# A nanobody interface with a Bacillus FabZ family dehydratase

The target was a Bacillus protein of the FabZ family, the 3-hydroxyacyl-ACP dehydratases of bacterial fatty acid synthesis. Its site comprised a loop from Pro10 to Phe17, another bearing Met41 and Tyr42, a helix spanning Val55 to Ser65, and Leu80 with the adjoining strand from Val81 to Leu83.

Target sequence: MTYHIEAVLPHRHPFLFITEVKKTVDSIKVEGAYQINHDNMYVININGEKQFPSVLVVESLAQLSAFAEESHDNADSQELVFLTGLQDMQFLKPIYAGDLVELKVEIIRRRRGLTLIEGTASVNGDIVVKGHIKTKSS

Starting nanobody sequence: QVQLQESGGGLVQAGGSLRLSCAASGYTISGFAMGWYRQAPGKEREFVAAIAPNGNTSYADSVKGRFTISRDNAKNTVYLQMNSLKPEDTAVYYCAAFRLLLSLLSYWGQGTQVTVSS

Predicted starting complex, target first:
């Protein structure tokens, strides 16, 4: 199945935090990427270093998880999806302007609109964010 | 349920100015990322301007220096000040809202027409 991201997600630049969906497996595992451009509106200068707030990678992982659904054909879906919690979320290394963030999500549990997602993000092979995201759909 | 209502569109001569408003109801916009987008006939909807909850802004290259996005949280309203308008700015302008890190939802207004005559 070929994914046009804007056909699945209602988010648009600059509030879309994935640039590519690389691979989906059995509506459970999704791999993708987020390219952080040097002019990204969220990049801040810390002691001469242009950093991207790593907490926003949680948004990247949540957006990517939408591609683990059995139907991805309607960005106008009225199913409400809320991020209800984070579990053991670790922010391990800084992320910089220009980084290509490799994203992986796996659906661990789905029950009655409750979903537990395991997520990791890596830059140059190093894990920069990992943990679990809890979502609820209505 | 958030509802967004655009206003302030209309017909204006090239070089003129308009101020678009996007009033939100049903929820406060202070935690939302807000944006303006436009769609000309026969074209895809394109990004115009955005403002994050922290106040950071971003603009499409085609409007930088001419357009300014701002928000007034007390009035629950987002504005787009459009100066030095060109015929190429003719489009339906849409307001959108996104609640980052809380939901995967987006909210869109119905649009307001801006027509710039030469």
């Amino acid at each position: 199945m070929t994914y046009h991201i804007e056909a699945v997600l209602p988010h648009r630049h600059p509030f879309l935090f994935i640039t590519e969906v690389k691979k989906t497996v059995d509506s459970i595992k999704v791999e993708g990427a987020y390219q952080i451009n040097h002019d990204n509106m969220y990049v801040i200068n810390i002691n001469g270093e242009k950093q991207f707030p790593s907490v926003l990678v949680v948004e990247s992982l949540a957006q990517l998880s939408a591609f683990a659904e059995e139907s991805h054909d309607n960005a106008d879906s009225q199913e409400l999806v809320f991020l209800t919690g984070l579990q053991d979320m670790q922010f391990l290394k800084p992320i910089y302007a220009g980084d290509l963030v490799e994203l992986k999500v796996e659906i661990i549990r789905r029950r009655r609109g409750l979903t537990l997602i395991e997520g990791t993000a890596s830059v140059n092979g190093d894990i920069v964010v990992k943990g679990h995201i809890k979502t609820k759909s209505s | 349920q958030v509802q967004l209502q655009e206003s302030g569109g209309g017909l204006v001569q090239a070089g003129g100015s308009l101020r678009l408003s996007c009033a939100a109801s049903g929820y406060t916009i202070s935690g939302f990322a807000m944006g303006w987008y436009r769609q000309a006939p026969g074209k895809e909807r394109e990004f115009v301007a955005a403002i994050a909850p922290n106040g950071n802004t971003s603009y499409a290259d085609s409007v930088k220096g001419r357009f300014t996005i701002s928000r007034d949280n007390a009035k629950n309203t987002v504005y787009l000040q459009m100066n030095s308008l060109k015929p190429e700015d003719t489009a339906v302008y849409y307001c959108a809202a996104f609640r980052l890190l809380l939901s995967l939802l987006s909210y869109w207004g119905q649009g307001t027409q801006v027509t710039v005559s030469s």

Residues were numbered sequentially along each chain, not by an antibody scheme. All structures and outcomes were computed, and none came from an assay. Each variant was made from, and compared with, the best design so far.

## CDR2 and the CDR3 side chains

With aspartate in place of Ala52, the binder was predicted to grip the target better. In CDR2, alanine had only grazed target Met41 and Tyr42, whereas aspartate rested against Met41, perhaps through its longer reach. Binder Trp108 also gained a hydrogen bond to the backbone of target Pro10, while binder Asn56 lost one to the Met41 backbone. Asp52 was carried forward.

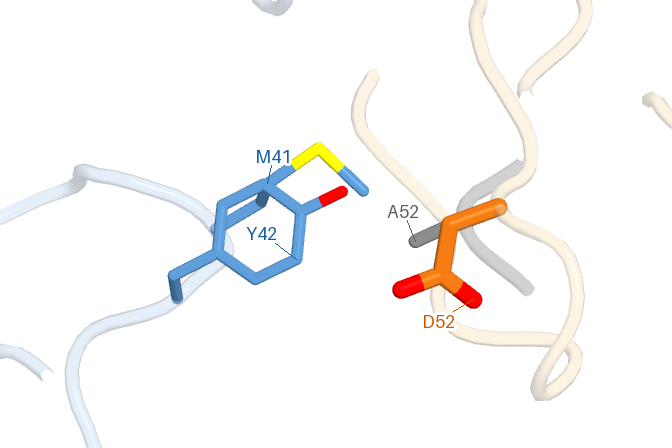
Aspartate in place of Ala52 near target Met41 and Tyr42, with the old side chain gray, the new one orange and target residues blue. Throughout, dashed lines are the polar contacts of just the one model drawn; the text goes by what most predictions agree on, which may be fewer bonds.

When arginine stood in place of Phe98 and phenylalanine in place of Leu100, predicted binding fell sharply. These CDR3 residues had both lain against target Phe15, with Phe98 also meeting His11 and Leu100 meeting Phe17. The variant could not be placed reliably on the target. Either charge or added bulk might have disturbed this aromatic patch.

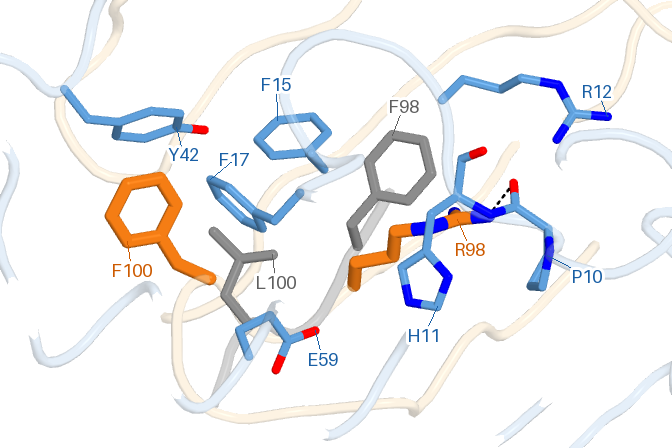
Arginine in place of Phe98 and phenylalanine in place of Leu100, with target His11, Phe15 and Phe17.

For phenylalanine in place of Asp52 and methionine in place of Leu104, predicted affinity was far lower. Asp52 had contacted target Met41, and Leu104 had sat among target His11, Ala62, Gln63 and Val81, hydrogen-bonding to Val81 through the backbone. No dependable complex emerged, leaving the cause unresolved.

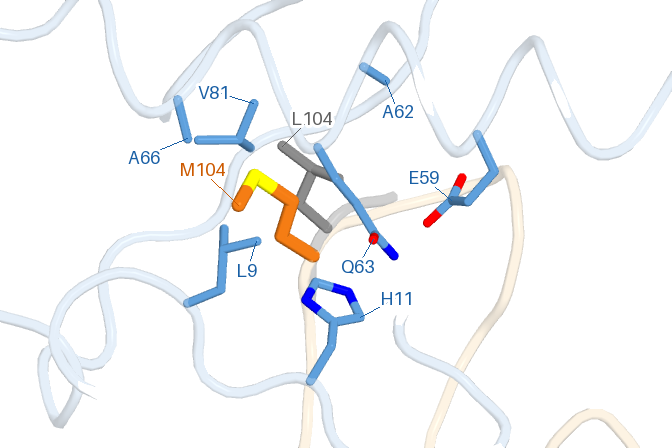
Methionine in place of Leu104, with target His11, Ala62, Gln63 and Val81.

## CDR3 along the target's strand and helix

In the predictions, tryptophan in place of Ser103 appeared to compromise binding. Like serine, it touched target Phe82, but neighbouring contacts disappeared: binder Leu101 left target Leu56, Leu104 left His11, and Leu105 left Phe82. The large ring may have displaced the loop without finding another partner.

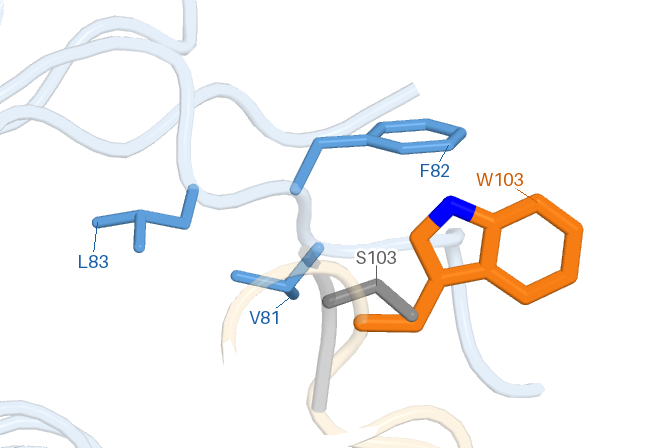
Tryptophan in place of Ser103, with target Val81, Phe82 and Leu83.

With isoleucine in place of Leu100, the modelled grip improved. Isoleucine kept leucine's contacts with target Phe15 and Phe17 and added Glu59, while binder Leu101 reached target Val55. Branching closer to the backbone may have fitted this junction of loop and helix better while preserving hydrophobicity. Ile100 was retained.

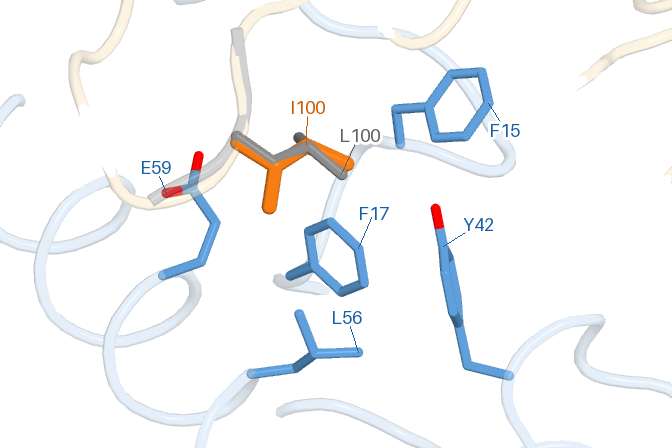
Isoleucine in place of Leu100, with target Phe15, Phe17 and Glu59.

Predicted binding dropped steeply with arginine in place of Ser103. The contact with target Phe82 persisted, and binder Phe98 gained one with target Arg12. However, binder Leu101 lost target Val55, Leu105 lost Phe82, and Trp108 lost its hydrogen bond to Pro10. Both large replacements at 103 thus separated Leu105 from Phe82, suggesting limited room.

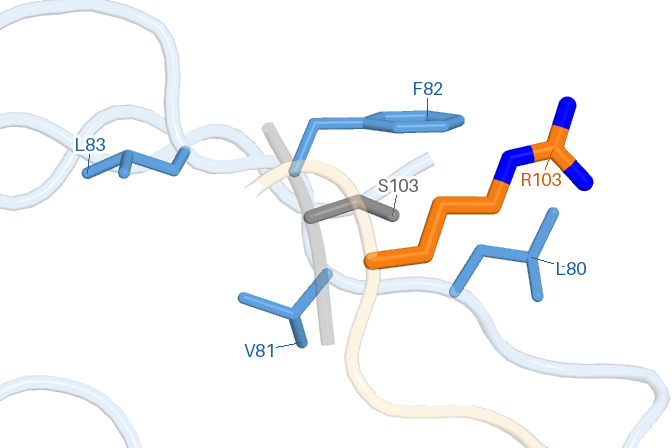
Arginine in place of Ser103, with target Leu80 through Leu83.

The variant with threonine in place of Leu102 and valine in place of Leu104 had much lower computed affinity. Both positions kept their backbone hydrogen bonds, to target Leu83 and Val81 respectively. Valine, however, retained only target His11 among leucine's packing partners, losing Ala62, Gln63 and Val81. An underfilled pocket was a plausible cause, although threonine could have contributed.

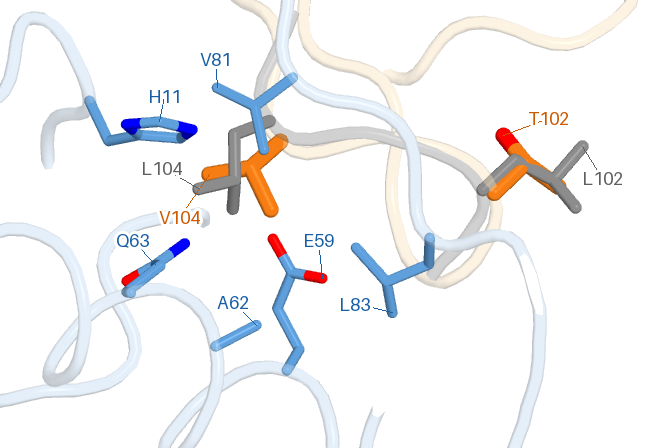
Threonine in place of Leu102 and valine in place of Leu104, with target His11, Ala62, Gln63, Val81 and Leu83.

Methionine in place of Phe98, together with phenylalanine in place of Leu101, appeared to weaken modelled binding severely. Methionine kept target His11 and Phe15 and added Arg12, and binder Arg99 gained a backbone hydrogen bond to His11. Phe101 held most of leucine's helix contacts but lost target Val58. Binder Leu104 also lost target Ala62, and Leu105 lost Phe82, suggesting that the pair had unsettled the loop.

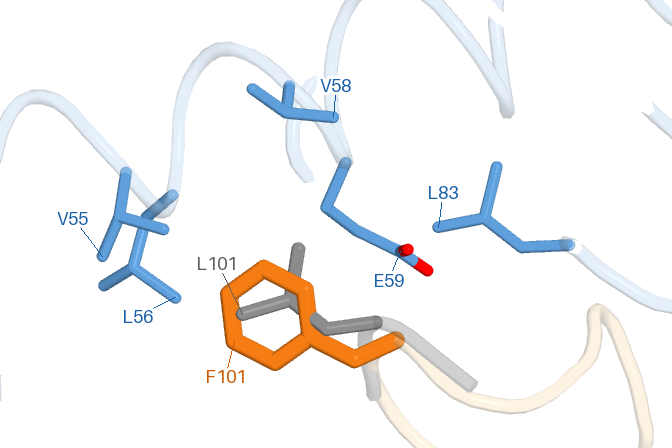
Phenylalanine in place of Leu101, with target Val55, Leu56, Val58 and Glu59.

With phenylalanine in place of Leu105 and glycine in place of Ser106, the binder was expected to hold more tightly. Phenylalanine added target Val81 to leucine's partners, Leu80 and Phe82. Glycine scarcely met target Pro10, which serine had contacted, and binder Phe98 now reached it. Binder Leu104 exchanged target His11 for Leu83, while Leu101 lost Leu56. Broader coverage of the hydrophobic strand may have helped, but neither replacement was isolated. Both were kept.

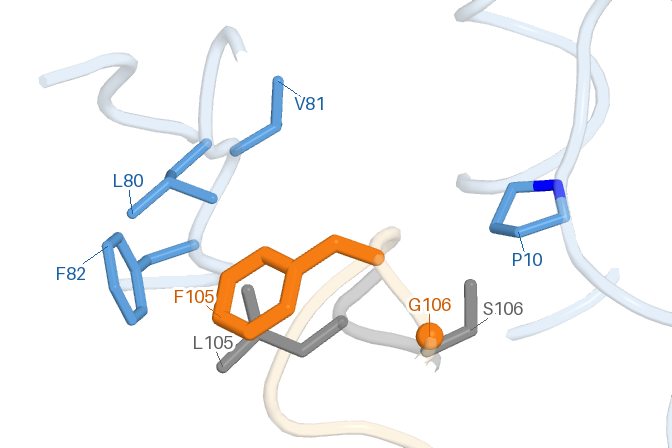
Phenylalanine in place of Leu105 and glycine in place of Ser106, with target Pro10, Leu80, Val81 and Phe82.

## Binder position 101 at the helix

Predicted binding went down with phenylalanine in place of Leu101 as the sole replacement. The ring kept leucine's contacts with target Val58 and Glu59, including the backbone hydrogen bond to Glu59, and added Val55 and Leu56. Binder Asp52 traded packing against target Tyr42 for a hydrogen bond and reached Phe15, while Phe98 reached Arg12. These mostly added contacts did not explain the decline.

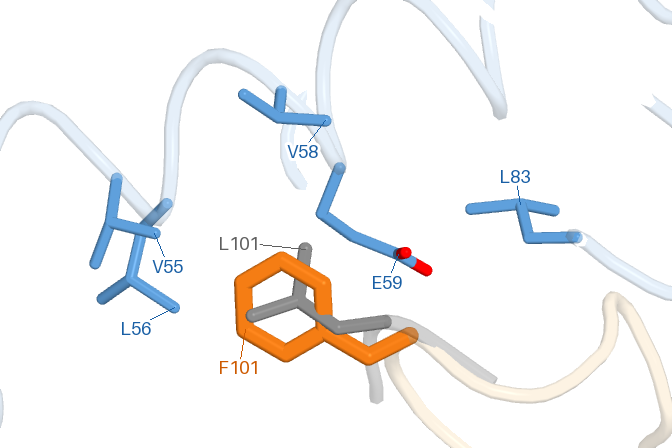
Phenylalanine in place of Leu101 beside target Val55, Leu56, Val58 and Glu59.

Combining glycine in place of Asp52 with phenylalanine in place of Leu101 greatly decreased predicted affinity. Glycine lost target Tyr42 and only brushed Met41, while Phe101 gained Val55 and Leu56 but lost Val58. Binder Ile100 reached target Tyr42, and Ser103 left Phe82. Since phenylalanine alone had cost less, removing the aspartate side chain probably added to the damage.

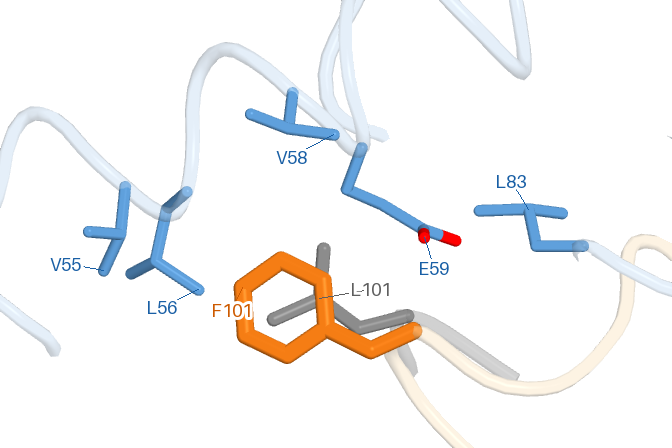
Phenylalanine in place of Leu101, with target Val55, Leu56, Val58, Glu59 and Leu83.

Arginine in place of Leu101 appeared to undermine predicted binding severely. Leucine had rested against target Val58 and Glu59, but the variant had no trustworthy docking position, despite the prospect of pairing with the glutamate. Together with the phenylalanine results, this suggested a preference for a medium-sized aliphatic residue.

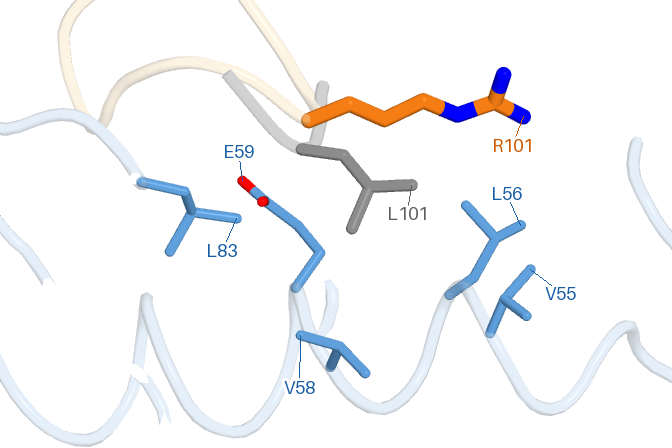
Arginine in place of Leu101, with target Val55, Leu56, Val58 and Glu59.

## Binder position 102 at the strand edge

With arginine in place of Phe98 and tyrosine in place of Leu102, the predicted grip was far weaker. Phe98 had covered target Pro10, His11 and Phe15, and Leu102 had made a backbone hydrogen bond with Leu83. The arrangement of the complex became uncertain, as in the earlier Arg98 variant. That recurrence cast suspicion on arginine, although it was never tested alone.

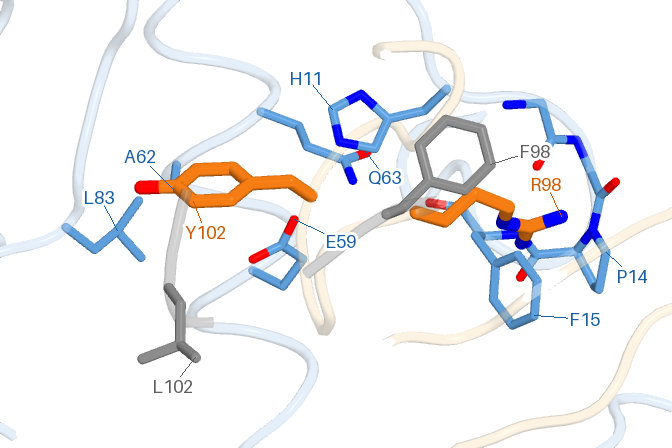
Arginine in place of Phe98 and tyrosine in place of Leu102, laid onto the earlier design's pose, with target His11, Phe15 and Leu83.

Computed binding stayed about level with serine in place of Leu102. The backbone hydrogen bond with target Leu83 survived, suggesting that the leucine side chain contributed little. The replacement was not carried forward.

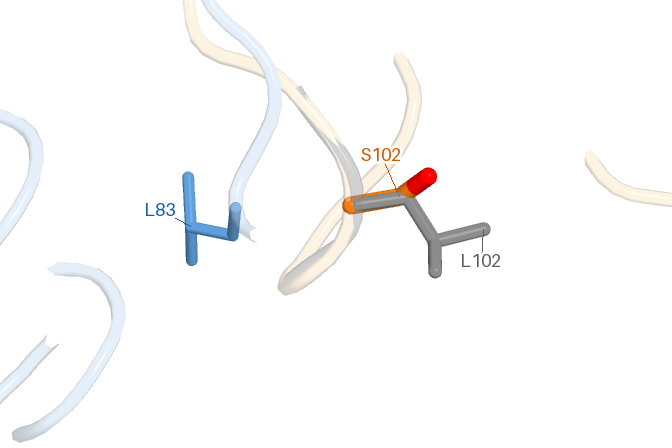
Serine in place of Leu102, with target Leu83.

For proline in place of Asn56 and alanine in place of Leu102, predicted affinity increased. Proline, like asparagine, only skimmed target Met41, and alanine preserved the backbone bond with Leu83. Binder Asp52 gained a hydrogen bond to target Tyr42 and lost its Met41 contact. Proline might have stiffened CDR2, but the contacts gave no clear basis for crediting either replacement. Both were retained.

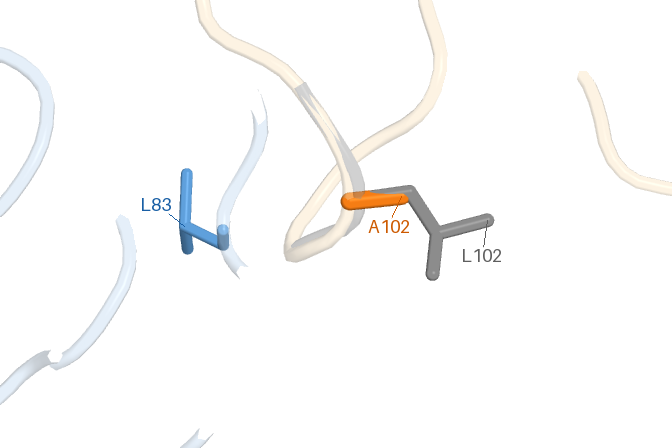
Alanine in place of Leu102, with target Leu83.

## The resulting interface

The best design overall carried Asp52, Pro56, Ile100, Ala102, Phe105 and Gly106. It was predicted to bind far better than the starting nanobody, with a confidently modelled interface.

Final sequence: QVQLQESGGGLVQAGGSLRLSCAASGYTISGFAMGWYRQAPGKEREFVAAIDPNGPTSYADSVKGRFTISRDNAKNTVYLQMNSLKPEDTAVYYCAAFRILASLFGYWGQGTQVTVSS

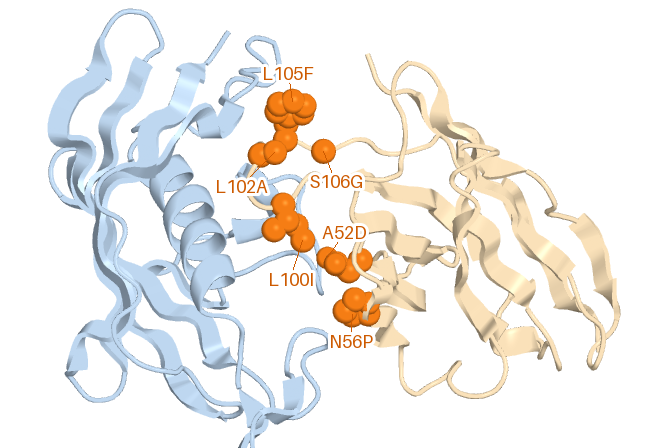
The final complex, with the target pale blue, the binder pale orange and side chains differing from the start as orange spheres.

The predictions favored a largely hydrophobic CDR3, attached through backbone hydrogen bonds from binder positions 102 and 104 to target Leu83 and Val81. Isoleucine suited position 100 beside target Phe17 and Glu59, and leucine suited 101 against the helix. Position 102 accepted a small side chain. Evidence from paired replacements supported phenylalanine at 98 against target Phe15, leucine at 104 between helix and strand, and phenylalanine at 105, with glycine following, over target Leu80 to Phe82.

Outside CDR3, the predictions favored aspartate at binder position 52 near target Tyr42. Binder Tyr37, Phe47 and Trp108, never varied, supplied framework contacts to the target's Pro10 to Pro14 stretch. The replacements to avoid, by prediction, were large residues at 103, phenylalanine or arginine at 101 and, less certainly, arginine at 98, glycine at 52 and a shorter side chain at 104.